The target is a protein from Actinophytocola that contains a putative pyridoxamine 5'-phosphate oxidase domain. Its binding site combines an exposed strand edge with a largely hydrophobic surface formed by a helix and the neighbouring sheet.

Target sequence: MDAELYESLTELGRAGYLVHTYQVDHDGPMVVAMVLDRGGCADVFILHDEHRAYAYRTPNGAGRDVLNPAVVFWDCPGKPVRAGRALLDLPAPGEKDVRIVLRAPKSRLCLPVERRGPNLSIRRRGT

Starting 65-residue minibinder: MVKVRAYIDKDGNIILEVEPKNKEDVEEFAEYFMDAINKIRPKSKLEKLIFKYKIDKFLEAFEKQ

Modelled complex:
């Protein structure tokens, strides 16, 4: 389980996803958000714990919060390895035969700004 | 011994600034930090996994020669 999850994170990282961590509601659990900015949209993978994830594609632009989307083009809740695989397998925006459908996000699986607490950062000194 | 500076920034985040000279310094930091944290509170499986991921990314900075 842990090895498969680590490999999924690595694959997302290789694909260009950037990692963010948050402590939910000040003293809650750590949540991981991996985000790939594609310009007009963003692909997002939220990892709530080792058993629960939510992947989605959402419009991106001025005034939008990709971690608290109003709509999604596609989403996949579920186990992290499966959701990560589904996201990695999602065709790039504008590819042939891609349907464009607007759906309501599963808001309880998103991360509103008021729930994003601080977390631990490790950095090289001198920057 | 690797040098570590710890503080809380203006947004409340805990910042660990590390001055590693090589990969061995990063590995020493990772071991030291894990030992210290485990004495304060248990870490979740996800926290351990993400810490490992962050350390591995940090180590990659030293693989360029």
């Amino acid at each position: 389980m842990d090895a498969e999850l680590y490999e999924s994170l690595t694959e997302l990282g290789r694909a260009g996803y950037l990692v963010h961590t948050y402590q939910v509601d000040h003293d809650g659990p750590m949540v991981v958000a991996m985000v790939l900015d594609r310009g007009g949209c963003a692909d997002v993978f939220i990892l709530h714990d080792e058993h629960r994830a939510y992947a989605y594609r959402t419009p991106n632009g001025a005034g939008r919060d990709v971690l608290n989307p109003a709509v999604v083009f596609w989403d996949c809740p579920g186990k992290p390895v499966r959701a990560g695989r589904a996201l990695l397998d999602l065709p790039a925006p504008g590819e042939k035969d891609v349907r464009i459908v607007l759906r309501a996000p599963k808001s309880r699986l998103c991360l509103p700004v008021e729930r994003r607490g601080p977390n631990l950062s490790i950095r090289r000194r001198g920057t | 011994m690797v040098k570590v500076r710890a503080y809380i920034d203006k947004d409340g985040n805990i910042i660990l600034e590390v001055e590693p000279k090589n990969k061995e310094d990063v590995e020493e930091f990772a071991e030291y930090f894990m030992d210290a944290i485990n004495k304060i509170r248990p870490k979740s499986k996800l926290e351990k996994l993400i810490f490992k991921y962050k350390i591995d990314k940090f180590l990659e900075a030293f693989e360029k020669q």

The binder's second strand pairs with target residues Asn119 to Arg125, while its second helix lies across target Tyr6, Leu9, Met30 and Val32. All structures and binding outcomes here are computed predictions, not measurements. Each trial changes the template, the best binder so far.

Problem: True or false? Changing Pro20 to Met, Lys52 to Arg and Lys54 to Gly leaves binding about equal.

Solution: False; predicted binding is worse. In the template's second helix, Lys52 rests on target Tyr6, and Lys54 hydrogen-bonds to target Thr21 and the Leu120 backbone. Loop residue Pro20 only grazes the target. The variant has no reliable pose. Glycine cannot make those side-chain bonds and may loosen the helix, but its effect is not isolated.

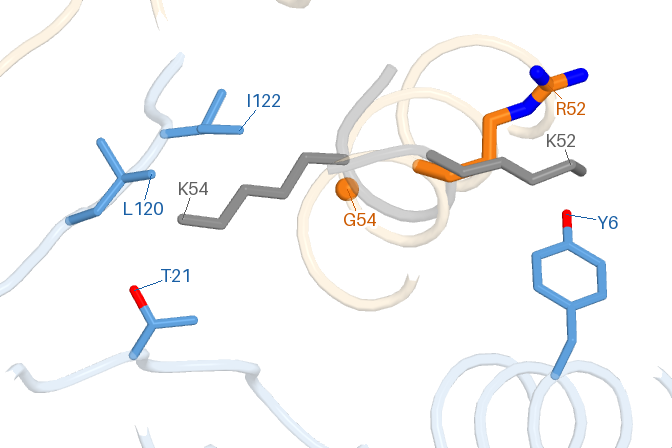
Lys54 to Gly and Lys52 to Arg near target Tyr6, Thr21 and Leu120, with old side chains gray, new ones orange and target residues blue. Here and below, any dashes link polar atoms that lie close in one sampled model; some don't hold up in repeat predictions, and the text doesn't count them.

Problem: Does Leu49 to Thr make the binder bind better?

Solution: Yes, predicted binding goes up. This second-helix position keeps its packing against target Leu5 and Tyr6, adds Met1, and gains a hydrogen bond to the Asp2 backbone. Threonine's mix of methyl and hydroxyl groups probably suits this partly polar spot. Thr49 joins the template.

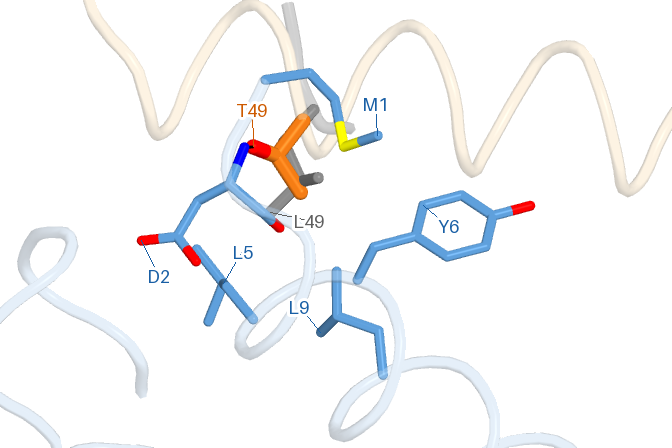
Leu49 to Thr beside target Met1, Asp2, Leu5 and Tyr6.

Problem: Up, down or flat: how do Arg5 to Lys, Glu19 to Asp and Ile50 to Val affect binding?

Solution: Flat, in the prediction. First-strand Lys5 only brushes target Arg125, and loop residue Asp19 preserves the salt bridge to it. In the second helix, Val50 keeps target Val32 and trades Thr21 for Met30. These conservative changes seem to preserve the chemistry, and the template stays.

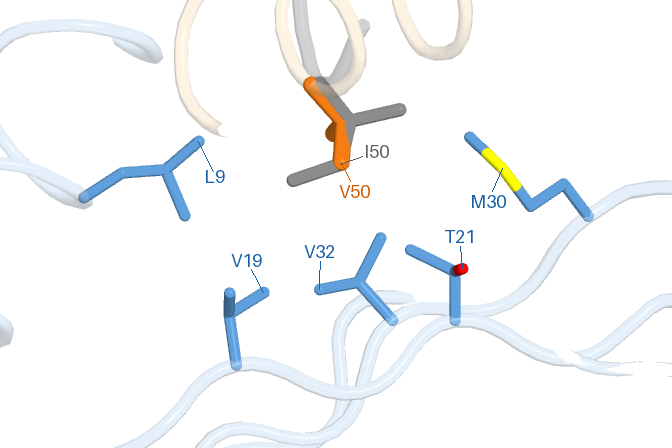
Ile50 to Val among target Thr21, Met30 and Val32.

Problem: How would you rate Leu16 to Met for binding?

Solution: Harmful, most likely. Leu16 sits on the pairing strand, packing against target Leu120 and Ile122 while its backbone bonds to Ser121 and Arg123. The variant cannot be placed confidently. Branched leucine may fill this space better than flexible methionine.

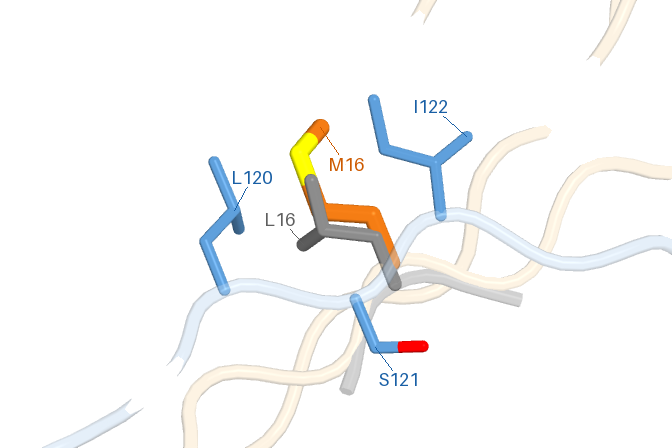
Leu16 to Met beside target Leu120, Ser121 and Ile122.

Problem: Would you expect Phe29 to Tyr to destabilise the complex?

Solution: Yes, it is predicted to be less stable. Phe29 reaches from the first helix to target Ile122. No dependable pose emerges with tyrosine, whose hydroxyl may be unwelcome in this nonpolar contact.

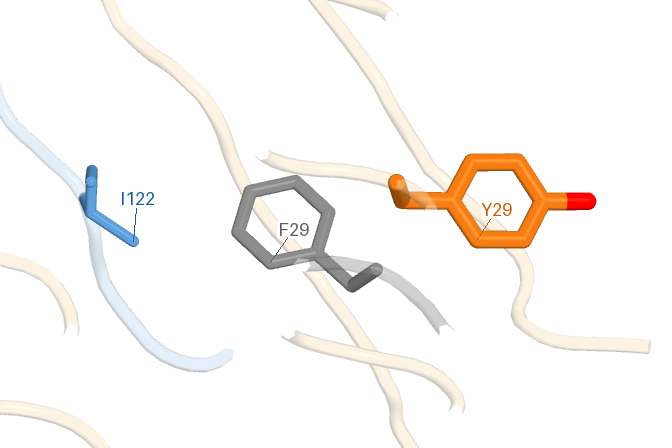
Phe29 to Tyr beside target Ile122.

Problem: True or false? The Tyr7 to Phe variant and the template bind about equally.

Solution: True, as modelled. This first-strand residue loses its hydrogen bond to target Arg123, while binder Glu17 gains packing against that arginine. The hydroxyl appears dispensable, though the template keeps it.

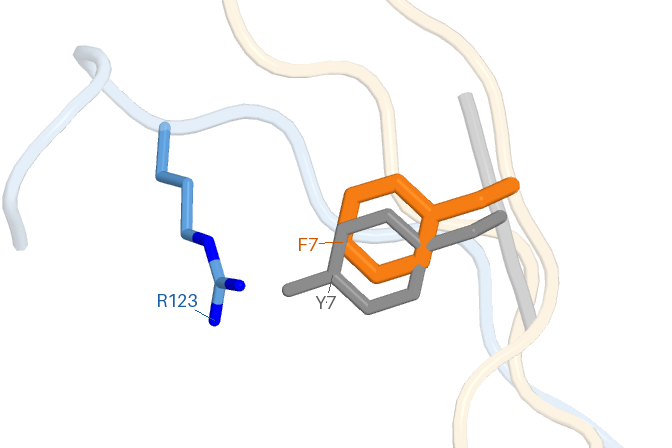
Tyr7 to Phe beside target Arg123.

Problem: Do Leu16 to Phe, Leu46 to Glu and Ile50 to Lys improve binding?

Solution: No, predicted binding is far worse. In the template, Leu16 meets target Leu120 and Ile122, second-helix Leu46 meets target Leu47 and Asp49, and Ile50 meets target Thr21 and Val32. The variant's placement is uncertain. Crowding at the strand, burial of new charges or repulsion from target Asp49 could each contribute.

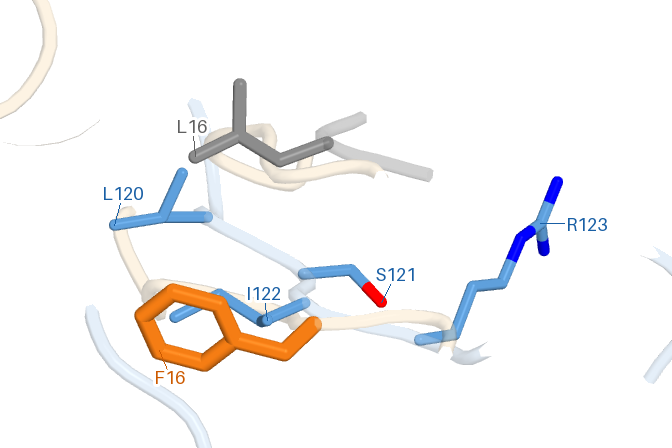
Leu16 to Phe, laid onto the template's pose, near target Leu120 and Ile122.

Problem: Up, down or flat: where does binding go with Ile15 to Val, Glu19 to Met and Phe51 to Tyr?

Solution: Up, by prediction. Each position keeps its packing: Val15 on the pairing strand with target Arg123, Met19 with target Arg125, and second-helix Tyr51 with target Met30 and Leu120. The salt bridge at position 19 disappears, while binder Ile50 gains target Leu9 and Met30. Closer helix packing may explain the gain, but no single change earns the credit. All three enter the template.

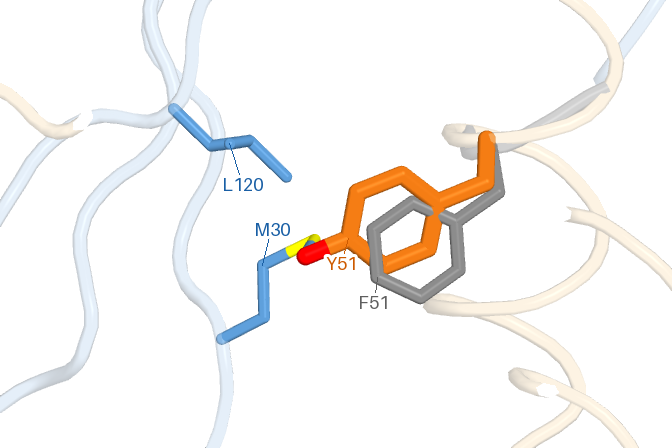
Phe51 to Tyr beside target Met30 and Leu120.

Problem: How would you rate Glu47 to Asp, Thr49 to Val and Asp56 to Gly?

Solution: Very harmful, the prediction suggests. Along the template's second helix, Glu47 touches target Met30, while Thr49 and Asp56 hydrogen-bond to target Asp2 and Tyr6 respectively. No trustworthy pose results. Valine and glycine cannot supply those side-chain bonds, which may be part of the cost.

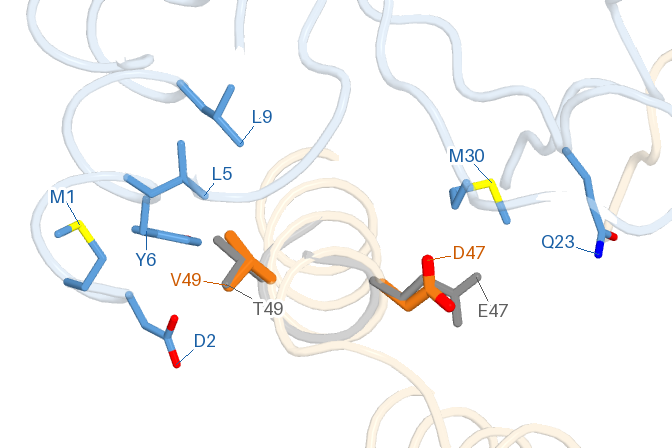
Thr49 to Val and Glu47 to Asp near target Asp2, Tyr6 and Met30.

Problem: Would you expect Tyr51 to Gln, Tyr53 to Phe and Phe58 to Asp to destabilise the complex?

Solution: Yes, severely, as computed. These second-helix rings cover much of the site: Tyr51 on target Met30 and Leu120, Tyr53 on target Tyr6, Leu9 and Val19, and Phe58 on target Ile122 to Arg124. Tyr53 also hydrogen-bonds to the target's Leu9 backbone. The new contacts are unresolved, but losing two rings and that bond plausibly undermines the interface.

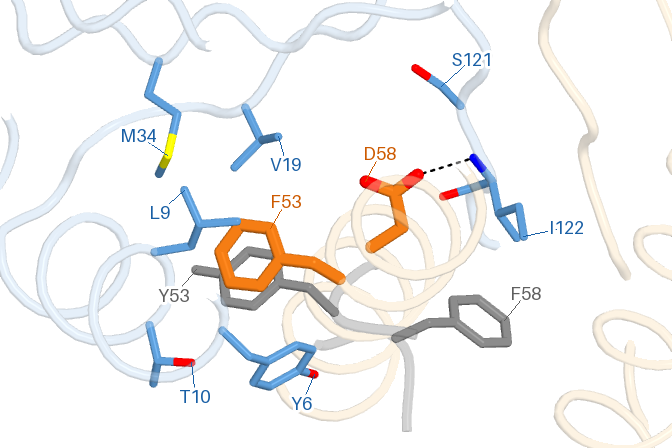
Tyr53 to Phe and Phe58 to Asp near target Tyr6, Leu9, Val19 and Ile122.

Problem: True or false? Asp56 to Phe leaves binding about equal.

Solution: False; modelled binding is far worse. Asp56 hydrogen-bonds to target Tyr6, which a phenylalanine side chain cannot do. With no clear pose, either the lost bond or the added bulk could be responsible.

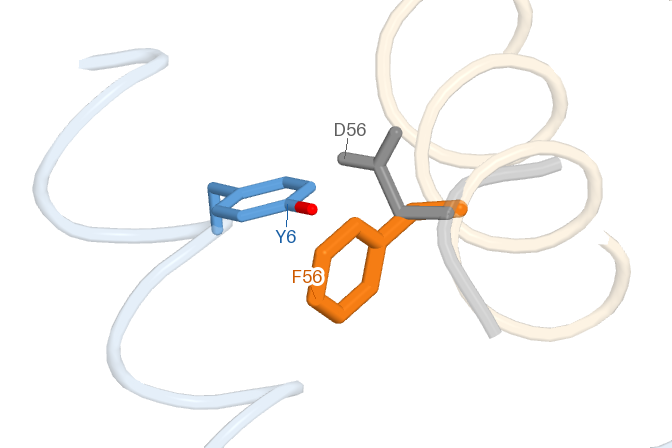
Asp56 to Phe beside target Tyr6.

Problem: Do Val15 to Ala, Glu17 to Ile and Arg41 to Asp strengthen binding?

Solution: No, predicted binding falls steeply. Val15 leans on target Arg123, but its strand neighbour Glu17 only skims target Arg123 and Arg125, and loop residue Arg41 scarcely reaches target Gln23. The variant has no convincing pose, and these light contacts do not explain so large a loss.

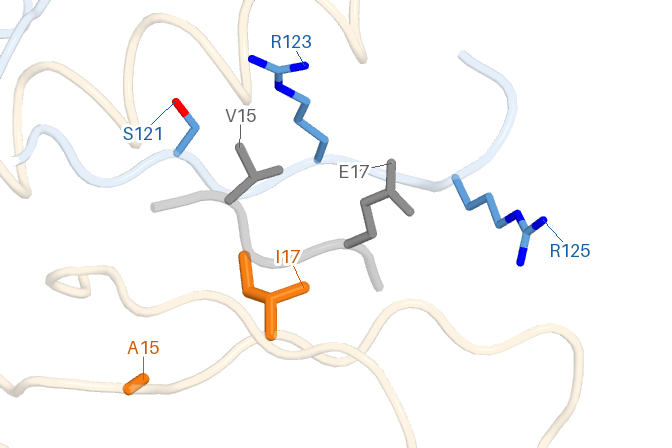
Val15 to Ala and Glu17 to Ile, laid onto the template's pose, near target Ser121, Arg123 and Arg125.

Problem: Up, down or flat: how does Phe29 to Leu affect binding?

Solution: Down, as predicted. Leu29 has no steady contact to replace the ring's hold on target Ile122. Binder Phe33 also loses that partner, and binder Ile14 loses target Pro118. Taken with the tyrosine trial, this suggests a need for a large, wholly nonpolar ring.

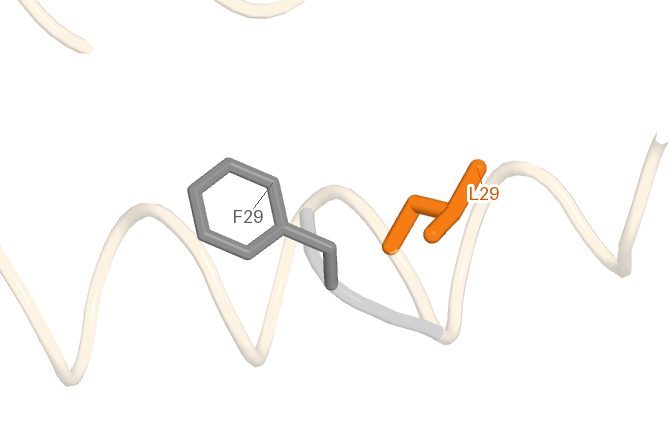
Phe29 to Leu, with the template laid onto the new pose and no target residue close enough to draw.

Problem: How would you rate Glu47 to Asp, Lys52 to Ile and Ile55 to Lys?

Solution: Strongly harmful to predicted binding. In the template's second helix, Glu47 contacts target Met30, Lys52 contacts target Tyr6, and Ile55 hardly meets target Ile122. The variant's arrangement is uncertain. Lys55 might disturb the binder's own packing, but the contacts single out no cause.

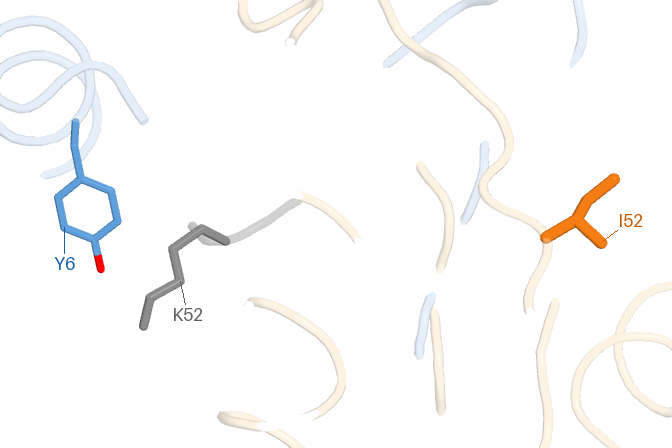
Lys52 to Ile, laid onto the template's pose, beside target Tyr6.

Problem: Would you expect Phe62 to Leu to destabilise the complex?

Solution: Yes, a large loss of stability is predicted. Phe62, late in the second helix, lies against target Arg124, and the variant yields no reliable pose. A flat ring probably offers arginine a broader surface than leucine can.

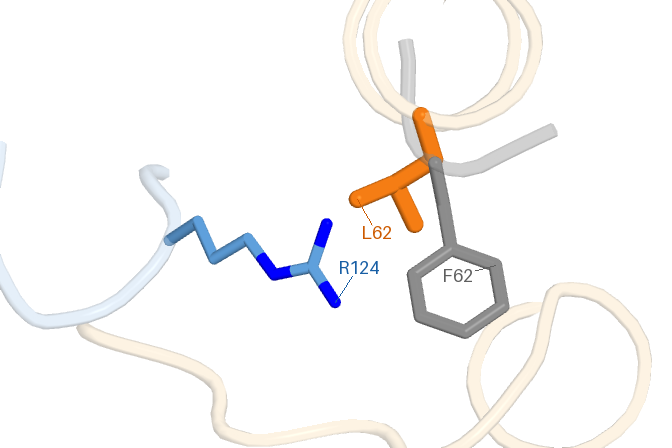
Phe62 to Leu beside target Arg124.

Problem: True or false? Glu17 to Gln, Glu47 to Arg and Phe62 to Met leave binding about equal.

Solution: False; computed binding is much worse. The changes affect light contacts with target Arg123 and Arg125, and packing on Met30 and Arg124; what replaces these is unclear. Losing the Phe62 ring could suffice, given the previous trial, though the other changes may contribute.

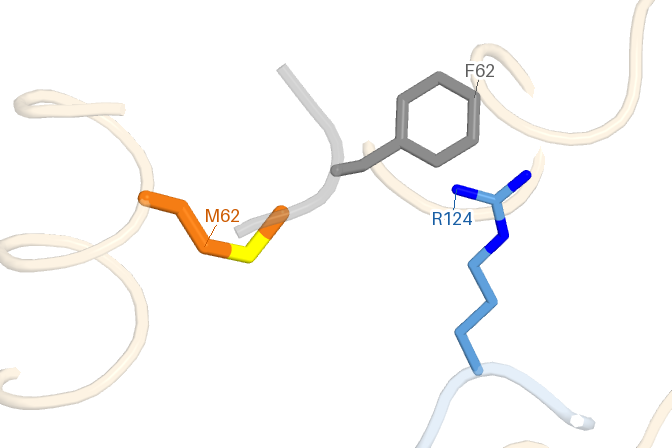
Phe62 to Met, laid onto the template's pose, beside target Arg124.

Problem: Do Glu47 to Ala, Ile50 to Val and Tyr51 to Phe improve binding?

Solution: Yes, predicted binding rises greatly. Ala47 still touches target Met30, while Val50 releases it but keeps Leu9 and Val32. Phe51 adds target Thr21 and Val24 to Met30 and Leu120. Binder Asn13 and Arg41 gain hydrogen bonds to target Asn119 and the Gln23 backbone respectively. Smaller side chains may let the helix settle more snugly, although their separate effects are unknown. All three are kept.

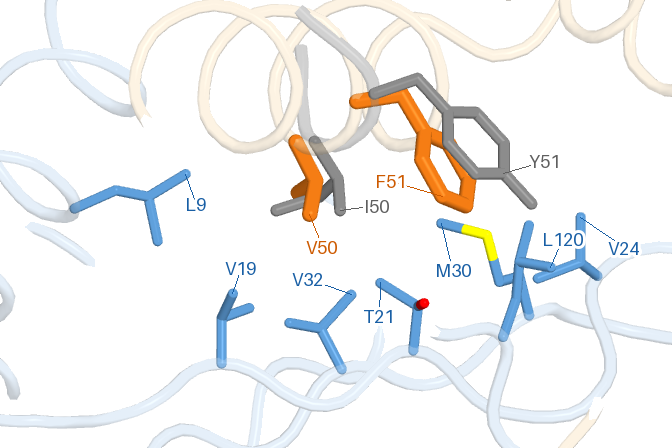
Ile50 to Val and Tyr51 to Phe among target Leu9, Thr21, Val24, Met30, Val32 and Leu120.

This last variant is the best overall, predicted to bind far better than the start. It carries Val15, Met19, Ala47, Thr49 and Val50, with Phe51 restored.

Final sequence: MVKVRAYIDKDGNIVLEVMPKNKEDVEEFAEYFMDAINKIRPKSKLAKTVFKYKIDKFLEAFEKQ

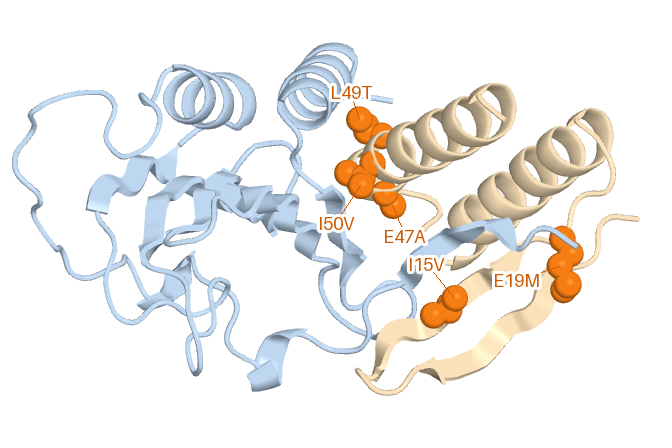
The final complex, with the target pale blue, the binder pale orange and side chains that differ from the start as orange spheres.

The predictions favor a binder whose residues 14 to 18 pair with the target's strand edge, with Leu16 against target Leu120. They favor phenylalanine at 29 for target Ile122 and at 62 for target Arg124, and hydrogen-bonding Thr49 and Asp56 for target Asp2 and Tyr6. Grouped changes give less direct support to compact Ala47 and Val50, hydrophobic Leu46, hydrogen-bonding Lys54 and rings at 51, 53 and 58. The binder's Tyr7 hydroxyl and salt bridge at 19 appear optional. The predictions argue against methionine at 16, tyrosine or leucine at 29, a bulky nonpolar ring at 56, losing the ring at 62 and, more tentatively, charges at 46, 50 or 58.